Client: The target is a transmembrane protein from Methylococcaceae, or possibly one domain of it.

Its sequence: MISPDQSTRRRHVNKRLTRCAHRVWCKFINGCRPFRQWLVIPLLAVPLSGHAYAESASEAAVKTAFLYNFFKFIQWPQASDTPNGHNLCTTENDMLGDSPDVLKDKTIGDQPIVVLRGKGVNDLKDCHLVFIGATENAASILKKLNGLPIVTVSDQPGFIDLGGTISLLQSDNRLNFEINLAVANKNGVHIGAQLLKLAKRVITEQ

My starting minibinder, 71 residues long: SDDPVAYPAPGNRYLVKMADFPDGGEDYDPNDPNAPRTIMMPVVDVKPDGTFTLEERTFTSRAAMEAFRDQ

Here is the predicted structure of the unmutated complex.
Amino acid sequence: MISPDQSTRRRHVNKRLTRCAHRVWCKFINGCRPFRQWLVIPLLAVPLSGHAYAESASEAAVKTAFLYNFFKFIQWPQASDTPNGHNLCTTENDMLGDSPDVLKDKTIGDQPIVVLRGKGVNDLKDCHLVFIGATENAASILKKLNGLPIVTVSDQPGFIDLGGTISLLQSDNRLNFEINLAVANKNGVHIGAQLLKLAKRVITEQ
Amino acid sequence: SDDPVAYPAPGNRYLVKMADFPDGGEDYDPNDPNAPRTIMMPVVDVKPDGTFTLEERTFTSRAAMEAFRDQ
């Protein structure tokens, strides 16, 4: 029951009633559809569980240190030599953040480390070591690199069983690694005994 | 494995062990001419702003490493 006597705030009340009535009554079917579409948009815009994953800076830094130190215990065939030094490559979505930037001044012997990030699967053939991000299709990348003198490293679960060379294992507050020596030998890459002693597991047979 | 390959230290540091300590663990003989004299360990220091440094440190014993680590 709309009473004219309730107009003590006439301008304010009329403004609200007029706007609500016009939108709801004149555009009722269309109004509901825009609201429904708008609600769906917020559901599409809630990607917290689906869109962003980042390693902590500490985890990325430790992984980077392992990647650097693996070079010290690995010998590639002379055919892999480049004029620019040792190529440390990473795939797209490597999750290392800025951690590899600290390697710009590091060397292996007298040769610099060249860090090449975000490489597609077709651009990895000149790498000495490839870090494959945990969310990448490791099986597809490993198939493309098969038989090349390239050391592959990943923290992806089951990486060593896919034919990867070195698997990083993270458990509690420890980072360990496993080595597939059979894959390394098949690819013509020599892994030093000192590194093999530190591995949690060494696979010697395919 | 009981020995961590990388283990934490105070102040967001991590020491990465890539070789055995010179004291040989069990029956170290300092008179053995083939006994290792030093170990090199990468030291990762993660700063509050999320940047970090990686510096190589050399140690003559486990005790020397532990004294450095606990600083």
């Amino acid at each position: 029951m709309i009473s004219p006597d309730q107009s003590t705030r006439r301008r304010h009340v009329n403004k609200r009633l007029t706007r609500c009535a016009h939108r709801v009554w004149c555009k009722f079917i269309n109004g509901c559809r825009p609201f429904r579409q708008w609600l769906v948009i917020p559901l599409l815009a809630v990607p917290l569980s689906g869109h962003a994953y980042a390693e902590s800076a500490s985890e990325a830094a430790v992984k980077t240190a392992f990647l650097y130190n693996f070079f010290k215990f690995i010998q590639w065939p002379q055919a892999s030599d480049t004029p620019n030094g040792h190529n440390l490559c990473t795939t797209e979505n490597d999750m290392l953040g800025d951690s590899p930037d600290v390697l710009k001044d590091k060397t292996i012997g007298d040769q610099p480390i060249v860090v090449l990030r975000g490489k597609g699967v077709n651009d990895l053939k000149d790498c000495h070591l490839v870090f494959i991000g945990a969310t990448e299709n490791a099986a597809s990348i490993l198939k493309k690199l098969n038989g090349l003198p390239i050391v592959t490293v990943s923290d992806q679960p089951g990486f060593i069983d896919l034919g990867g060379t070195i698997s990083l294992l993270q458990s509690d507050n420890r980072l360990n690694f496993e080595i597939n020596l059979a894959v390394a030998n098949k690819n013509g890459v020599h892994i030093g005994a000192q590194l093999l002693k530190l591995a949690k597991r060494v696979i010697t047979e395919q | 494995s009981d020995d961590p390959v990388a283990y934490p230290a105070p102040g967001n540091r991590y020491l990465v062990k890539m070789a055995d300590f010179p004291d040989g663990g069990e029956d170290y003989d300092p008179n053995d001419p083939n006994a290792p004299r030093t170990i090199m360990m990468p030291v990762v220091d993660v700063k509050p702003d999320g940047t970090f440094t990686l510096e190589e440190r050399t140690f003559t014993s486990r005790a020397a490493m532990e004294a450095f680590r606990d600083q």

What is the site like?

Consultant: The binder's strands lie across a mostly helical surface. There the target offers nonpolar and aromatic side chains, including Val62, Phe66, Tyr68 and Phe73, alongside polar Asn69 and charged Lys72. All structures and binding effects here are computed, not measured, and may be mistaken.

Client: What does Asp20Glu do in the binder's third strand?

Consultant: It is expected to enhance affinity. Aspartate only grazes target Lys197 and glutamate only grazes Gln194, so local contacts explain little. The benefit may come from a shift in pose, which adds backbone hydrogen bonds from binder Val5 and Ala6 to target Asn176 and Leu175. This mutant becomes the baseline.

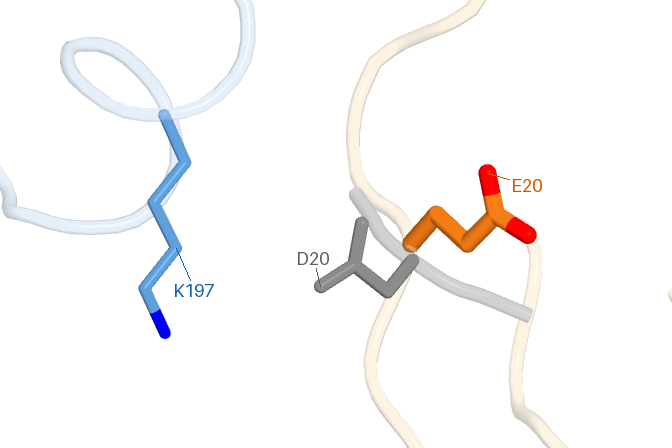
Asp20Glu near target Lys197, with the old side chain gray, the new one orange and the target's residues blue. Throughout, dashed lines are the polar contacts of just the one model drawn; the description keeps to bonds found in a majority of the models.

Client: And Phe21Glu + Glu56Asp, in the third and fifth strands?

Consultant: Predicted binding is stronger, and both substitutions join the baseline. Binder Phe21 brushes target Gln194, while Glu21 has no stable partner. The shorter Asp56 keeps the hydrogen bond and packing with target Tyr68 and the salt bridge to Lys72. The binder also moves, and neither substitution can be credited alone.

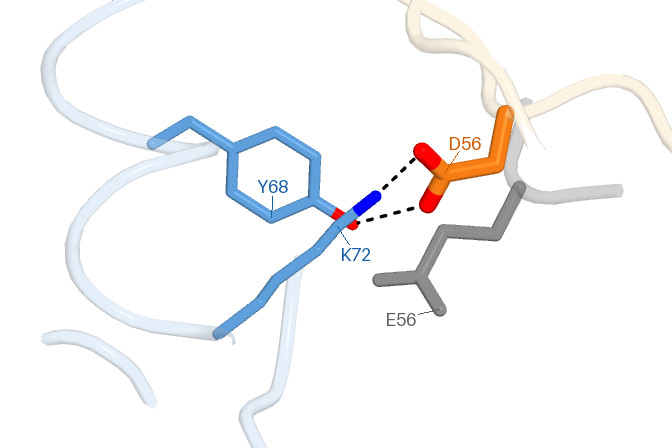
Glu56Asp with target Tyr68 and Lys72.

Client: What about Tyr7Gly, in the first strand?

Consultant: Predicted binding is much weaker. The tyrosine rests against target Ser58, Glu59 and Val62, whereas glycine merely skims Asn173 in an altered pose. Losing the ring probably costs buried surface and loosens the strand.

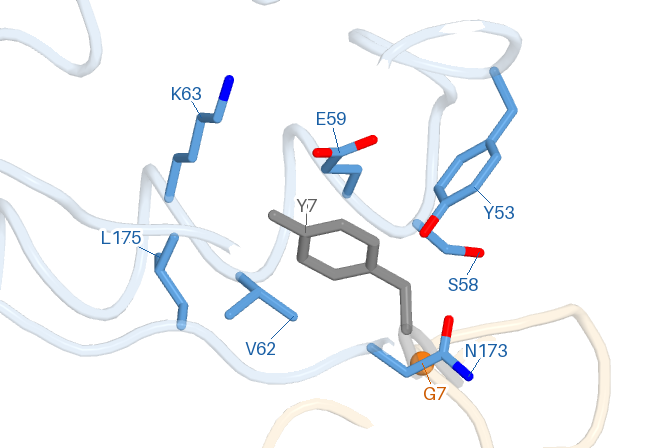
Tyr7Gly among target residues including Ser58, Glu59, Val62 and Asn173.

Client: How does Asp3Ser fare, in the N-terminal loop?

Consultant: It is predicted to be strongly deleterious. Aspartate sits against target Asn173, while serine hardly reaches Asn176. As the pose changes, binder Pro4 and Ala6 lose their backbone hydrogen bonds to Asn173, suggesting that aspartate helps position this segment.

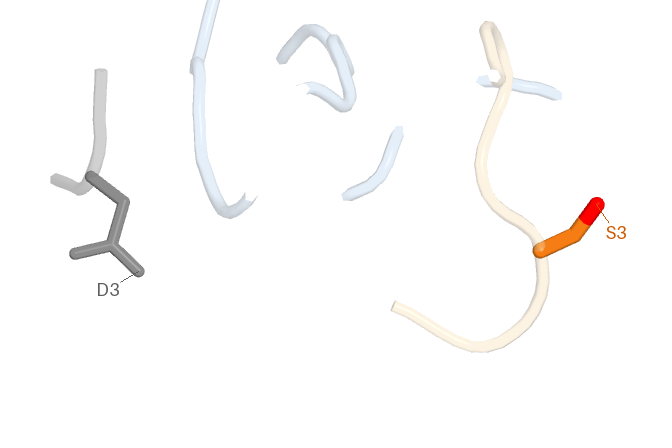
Asp3Ser, with the old binder overlaid on the new pose.

Client: And Pro8Ala, in the first strand?

Consultant: Predicted binding is reduced. Proline contacts target Val62 and its backbone hydrogen-bonds to Ser58. Alanine holds no lasting contact and the binder repositions, perhaps because proline's rigid ring no longer restrains the chain.

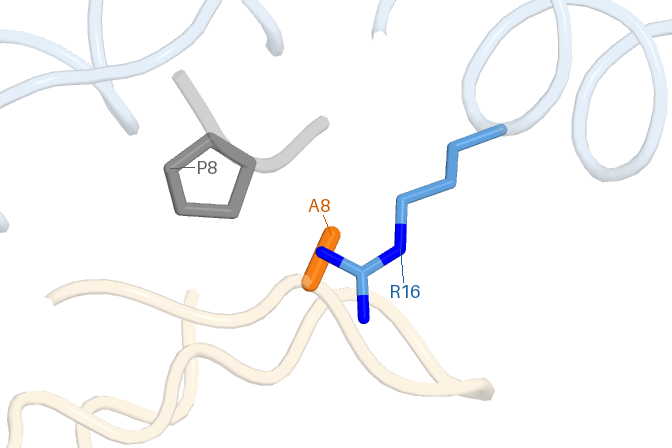
Pro8Ala near target Arg16, with the old binder overlaid on the new pose.

Client: What happens with Val16Ser, in the second strand?

Consultant: It is expected to reduce affinity sharply. Valine lies against target Phe66, and a small hydroxyl side chain is presumably a poor partner for that ring. The mutant cannot be placed reliably, so its contacts are unknown.

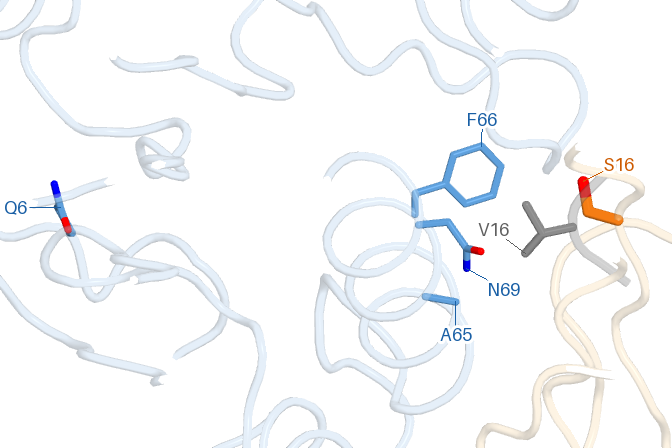
Val16Ser with target Gln6, Ala65, Phe66 and Asn69.

Client: How about two loop substitutions, Asp3Asn + Lys17Arg?

Consultant: Predicted binding is weaker. Binder residue 3 trades packing on target Asn173 for a faint touch on Asn176, and arginine only grazes target Leu198, where lysine packs. The loss at Asn173 resembles Asp3Ser, but either substitution could be responsible.

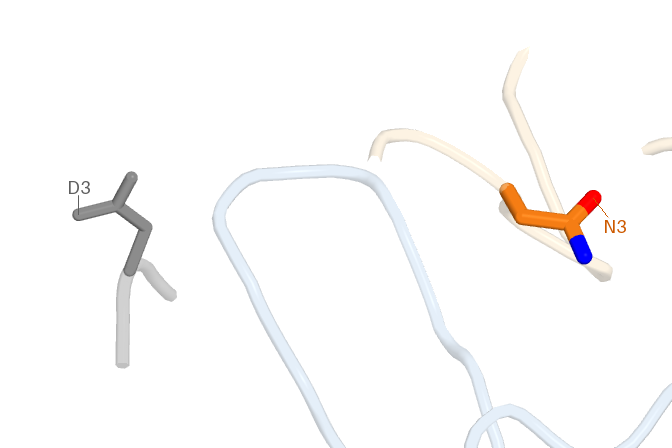
Asp3Asn, with the old binder superimposed on the new pose.

Client: And Asp56Asn, in the fifth strand?

Consultant: Predicted binding is greatly reduced. The salt bridge to target Lys72 and the hydrogen bond to Tyr68 give way to glancing contacts. The pose moves, and binder Glu55 loses its salt bridge to target Lys106. Since asparagine is nearly aspartate's size, the missing charge is the likely cause.

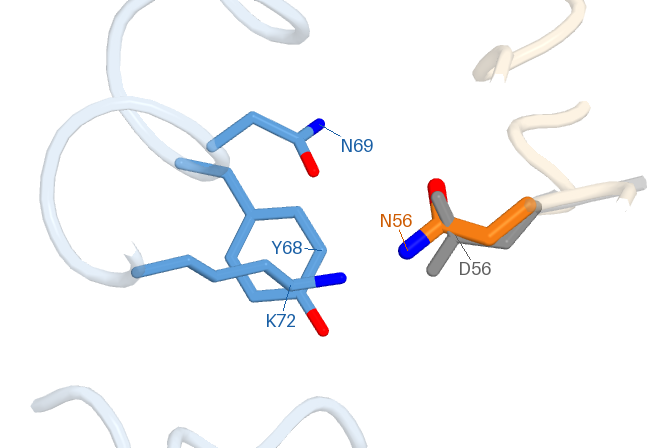
Asp56Asn with target Tyr68, Asn69 and Lys72.

Client: What does Ala6Val do, in the first strand?

Consultant: It is expected to enhance affinity greatly. Alanine offers a backbone hydrogen bond to target Asn173, whereas valine nestles among Val62, Phe66 and Leu175, plausibly filling a hydrophobic hollow. In the shifted pose, binder Val5 meets target Phe66 and Phe177, and binder Ser1 pairs backbones with target Ala199. This mutant is now the baseline.

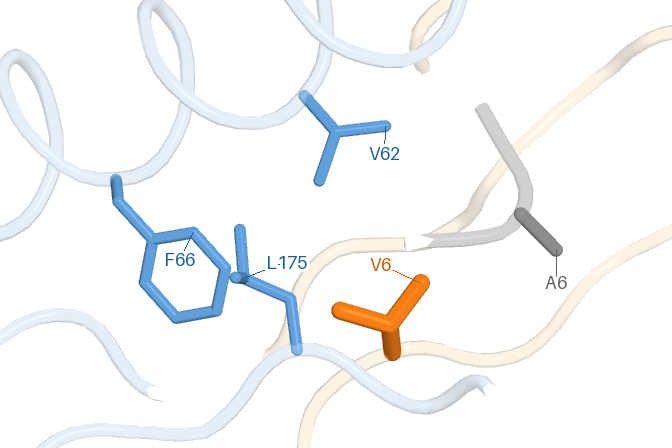
Ala6Val with target Val62, Phe66 and Leu175, the old binder overlaid on the new pose.

Client: And Phe52Glu, in the fifth strand?

Consultant: It is predicted to be roughly neutral. The ring covers target Ala61, Thr64, Ser99 and Val102. Glutamate keeps only Ser99 but adds a hydrogen bond to it, which may offset the lost packing. The baseline retains phenylalanine.

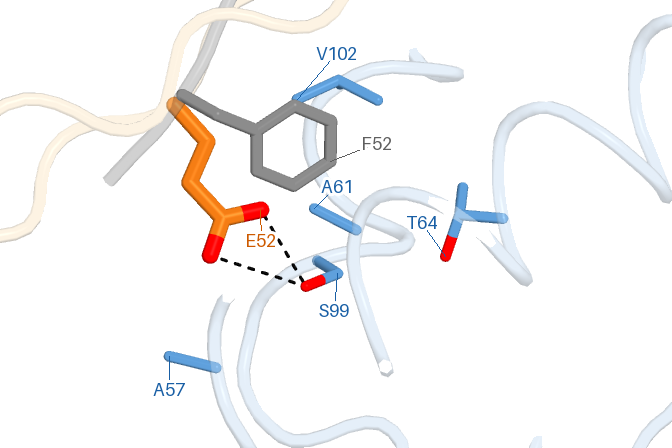
Phe52Glu with target Ala57, Ala61, Thr64, Ser99 and Val102.

Client: What about Val6Ile?

Consultant: Predicted binding is far weaker. Isoleucine touches the same target residues, Val62, Phe66 and Leu175. Elsewhere, binder Glu20 loses a backbone hydrogen bond to target Lys197, while binder Asp2 gains a salt bridge to target Lys200. These contacts hardly explain so large a drop; the extra carbon may crowd the hollow.

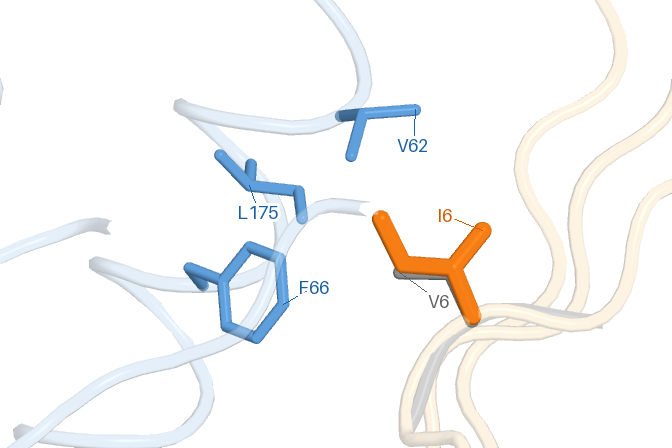
Val6Ile with target Val62, Phe66 and Leu175.

Client: How does Val46Glu fare, in the fourth strand?

Consultant: It is expected to reduce affinity substantially. Valine leans on target Ser58, but glutamate finds no steady partner. Binder Phe52 also slides from target Thr64, Ser99 and Val102 toward Ala57 and Ser58, so valine may organize the packing around it.

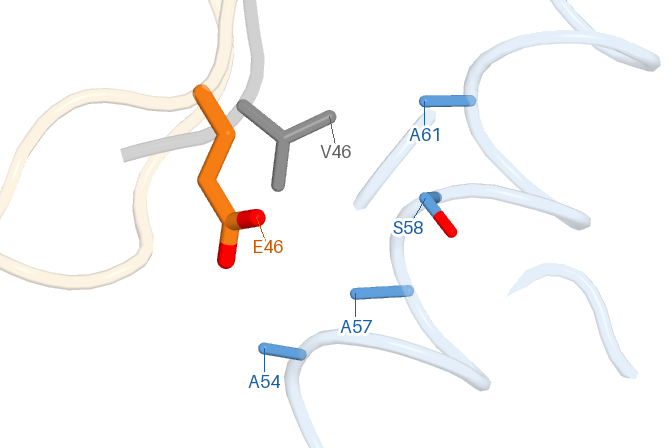
Val46Glu with target Ala54, Ala57, Ser58 and Ala61.

Client: And Met18Phe, in the third strand?

Consultant: It is predicted to be deleterious. Methionine spans target Tyr68, Asn69, Lys72 and Phe73. Phenylalanine keeps all but Tyr68, and binder Ala19 loses touch with Phe73. A rigid ring probably follows this surface less well than a flexible chain.

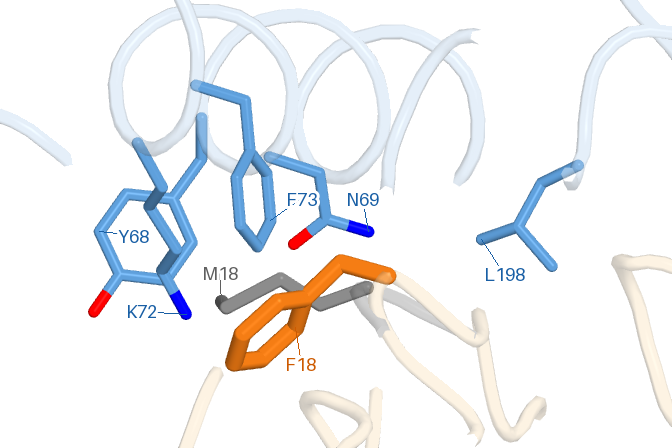
Met18Phe with target Tyr68, Asn69, Lys72, Phe73 and Leu198.

Client: What happens with Val16Asn?

Consultant: Predicted binding is much weaker. In this baseline, valine contacts target Ala65 and Phe66, and its backbone hydrogen-bonds to Asn69. As with serine, no trustworthy pose emerges, which suggests that this spot needs a nonpolar side chain.

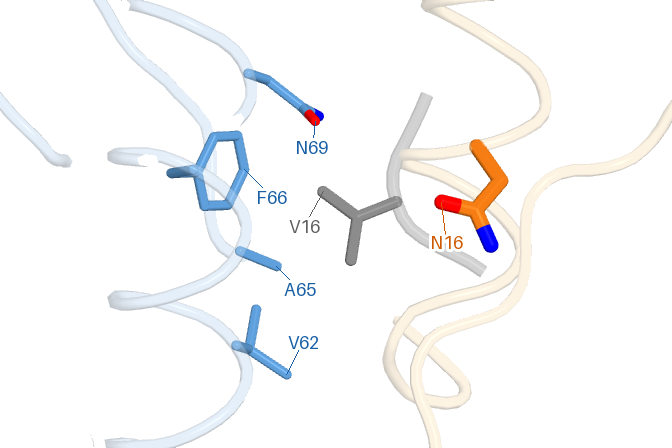
Val16Asn laid onto the earlier design's pose, with target Val62, Ala65, Phe66 and Asn69.

Client: How about Ser1Trp + Met18Thr, at the N-terminus and in the third strand?

Consultant: Predicted binding is reduced. Tryptophan gives up serine's contact with target Leu198 and its backbone bond to Ala199. Threonine hydrogen-bonds to target Asn69 and still meets Lys72 and Phe73, but misses Tyr68. The two effects cannot be separated.

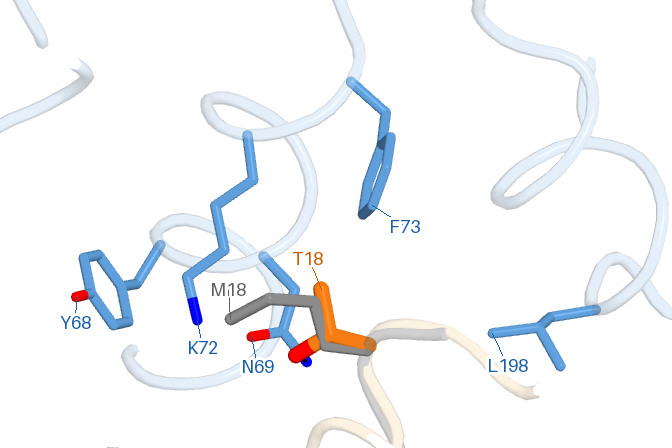
Met18Thr with target Tyr68, Asn69, Lys72, Phe73 and Leu198.

Client: And Met18Asn?

Consultant: This one is predicted to be strongly deleterious. Asparagine also hydrogen-bonds to target Asn69, but of methionine's packing partners only Phe73 remains. The polar bond apparently cannot repay the lost nonpolar contact.

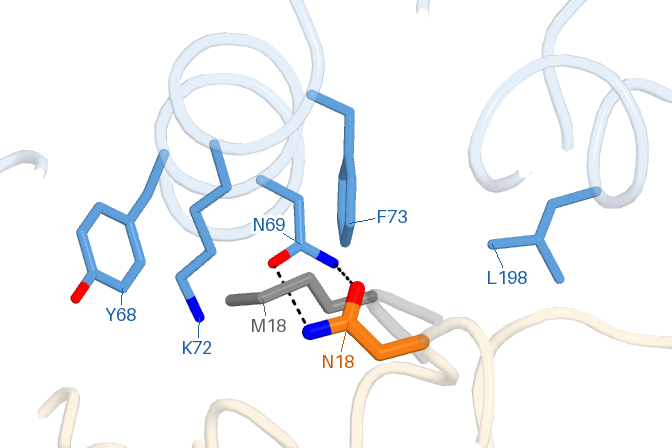
Met18Asn with target Tyr68, Asn69, Lys72, Phe73 and Leu198.

Client: What about Tyr14Leu + Leu54Met, in the second and fifth strands?

Consultant: The pair is expected to reduce affinity markedly. Binder Leu14 keeps target Val62 but loses tyrosine's contact with Ser58. Binder Met54 preserves leucine's contacts with target Ala65, Tyr68 and Lys106 and adds Val102, while binder Val44 parts from target Ala61. Losing the aromatic ring may matter, but neither substitution is isolated.

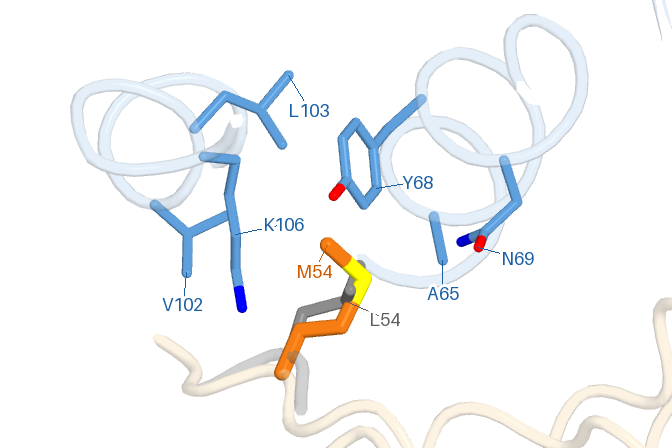
Leu54Met near target Ala65, Tyr68, Val102 and Lys106, with the old binder overlaid on the new pose.

Client: Which design ranks highest overall?

Consultant: The one carrying Ala6Val + Asp20Glu + Phe21Glu + Glu56Asp. Its predicted binding is far stronger than the starting design's, and its interface is modelled with confidence.

Its sequence: SDDPVVYPAPGNRYLVKMAEEPDGGEDYDPNDPNAPRTIMMPVVDVKPDGTFTLEDRTFTSRAAMEAFRDQ

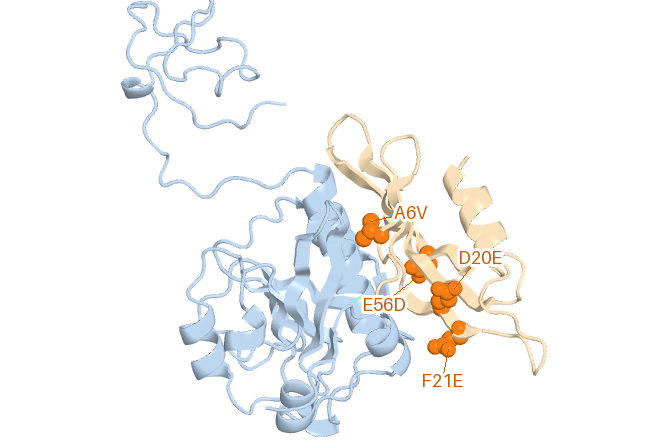
The whole final complex, with the target pale blue, the binder pale orange and side chains that differ from the start as orange spheres.

Client: So what does this target want from a binder?

Consultant: The predictions favor closely fitted nonpolar side chains. Binder position 6 suits valine, rather than alanine or isoleucine, against target Val62, Phe66 and Leu175. Binder Val16 covers target Ala65 and Phe66, binder Met18 reaches from target Tyr68 to Phe73, and binder Val46 rests on target Ser58.

They also favor an acid at binder position 56, beside target Tyr68 and Lys72, although the final model retains only the Tyr68 contacts. Binder Glu20 and Glu21 both engage target Lys197 in that model, through a backbone hydrogen bond and a salt bridge respectively. The binder's Tyr14 and Leu54 are best kept as a pair. Its Asp3, Tyr7 and Pro8 also look worth keeping, though that evidence comes from an earlier pose, while position 52 tolerates glutamate.

The predictions argue against polar side chains at binder position 16, glutamate at 46, a rigid ring or short polar group at 18, and removing the charge at 56.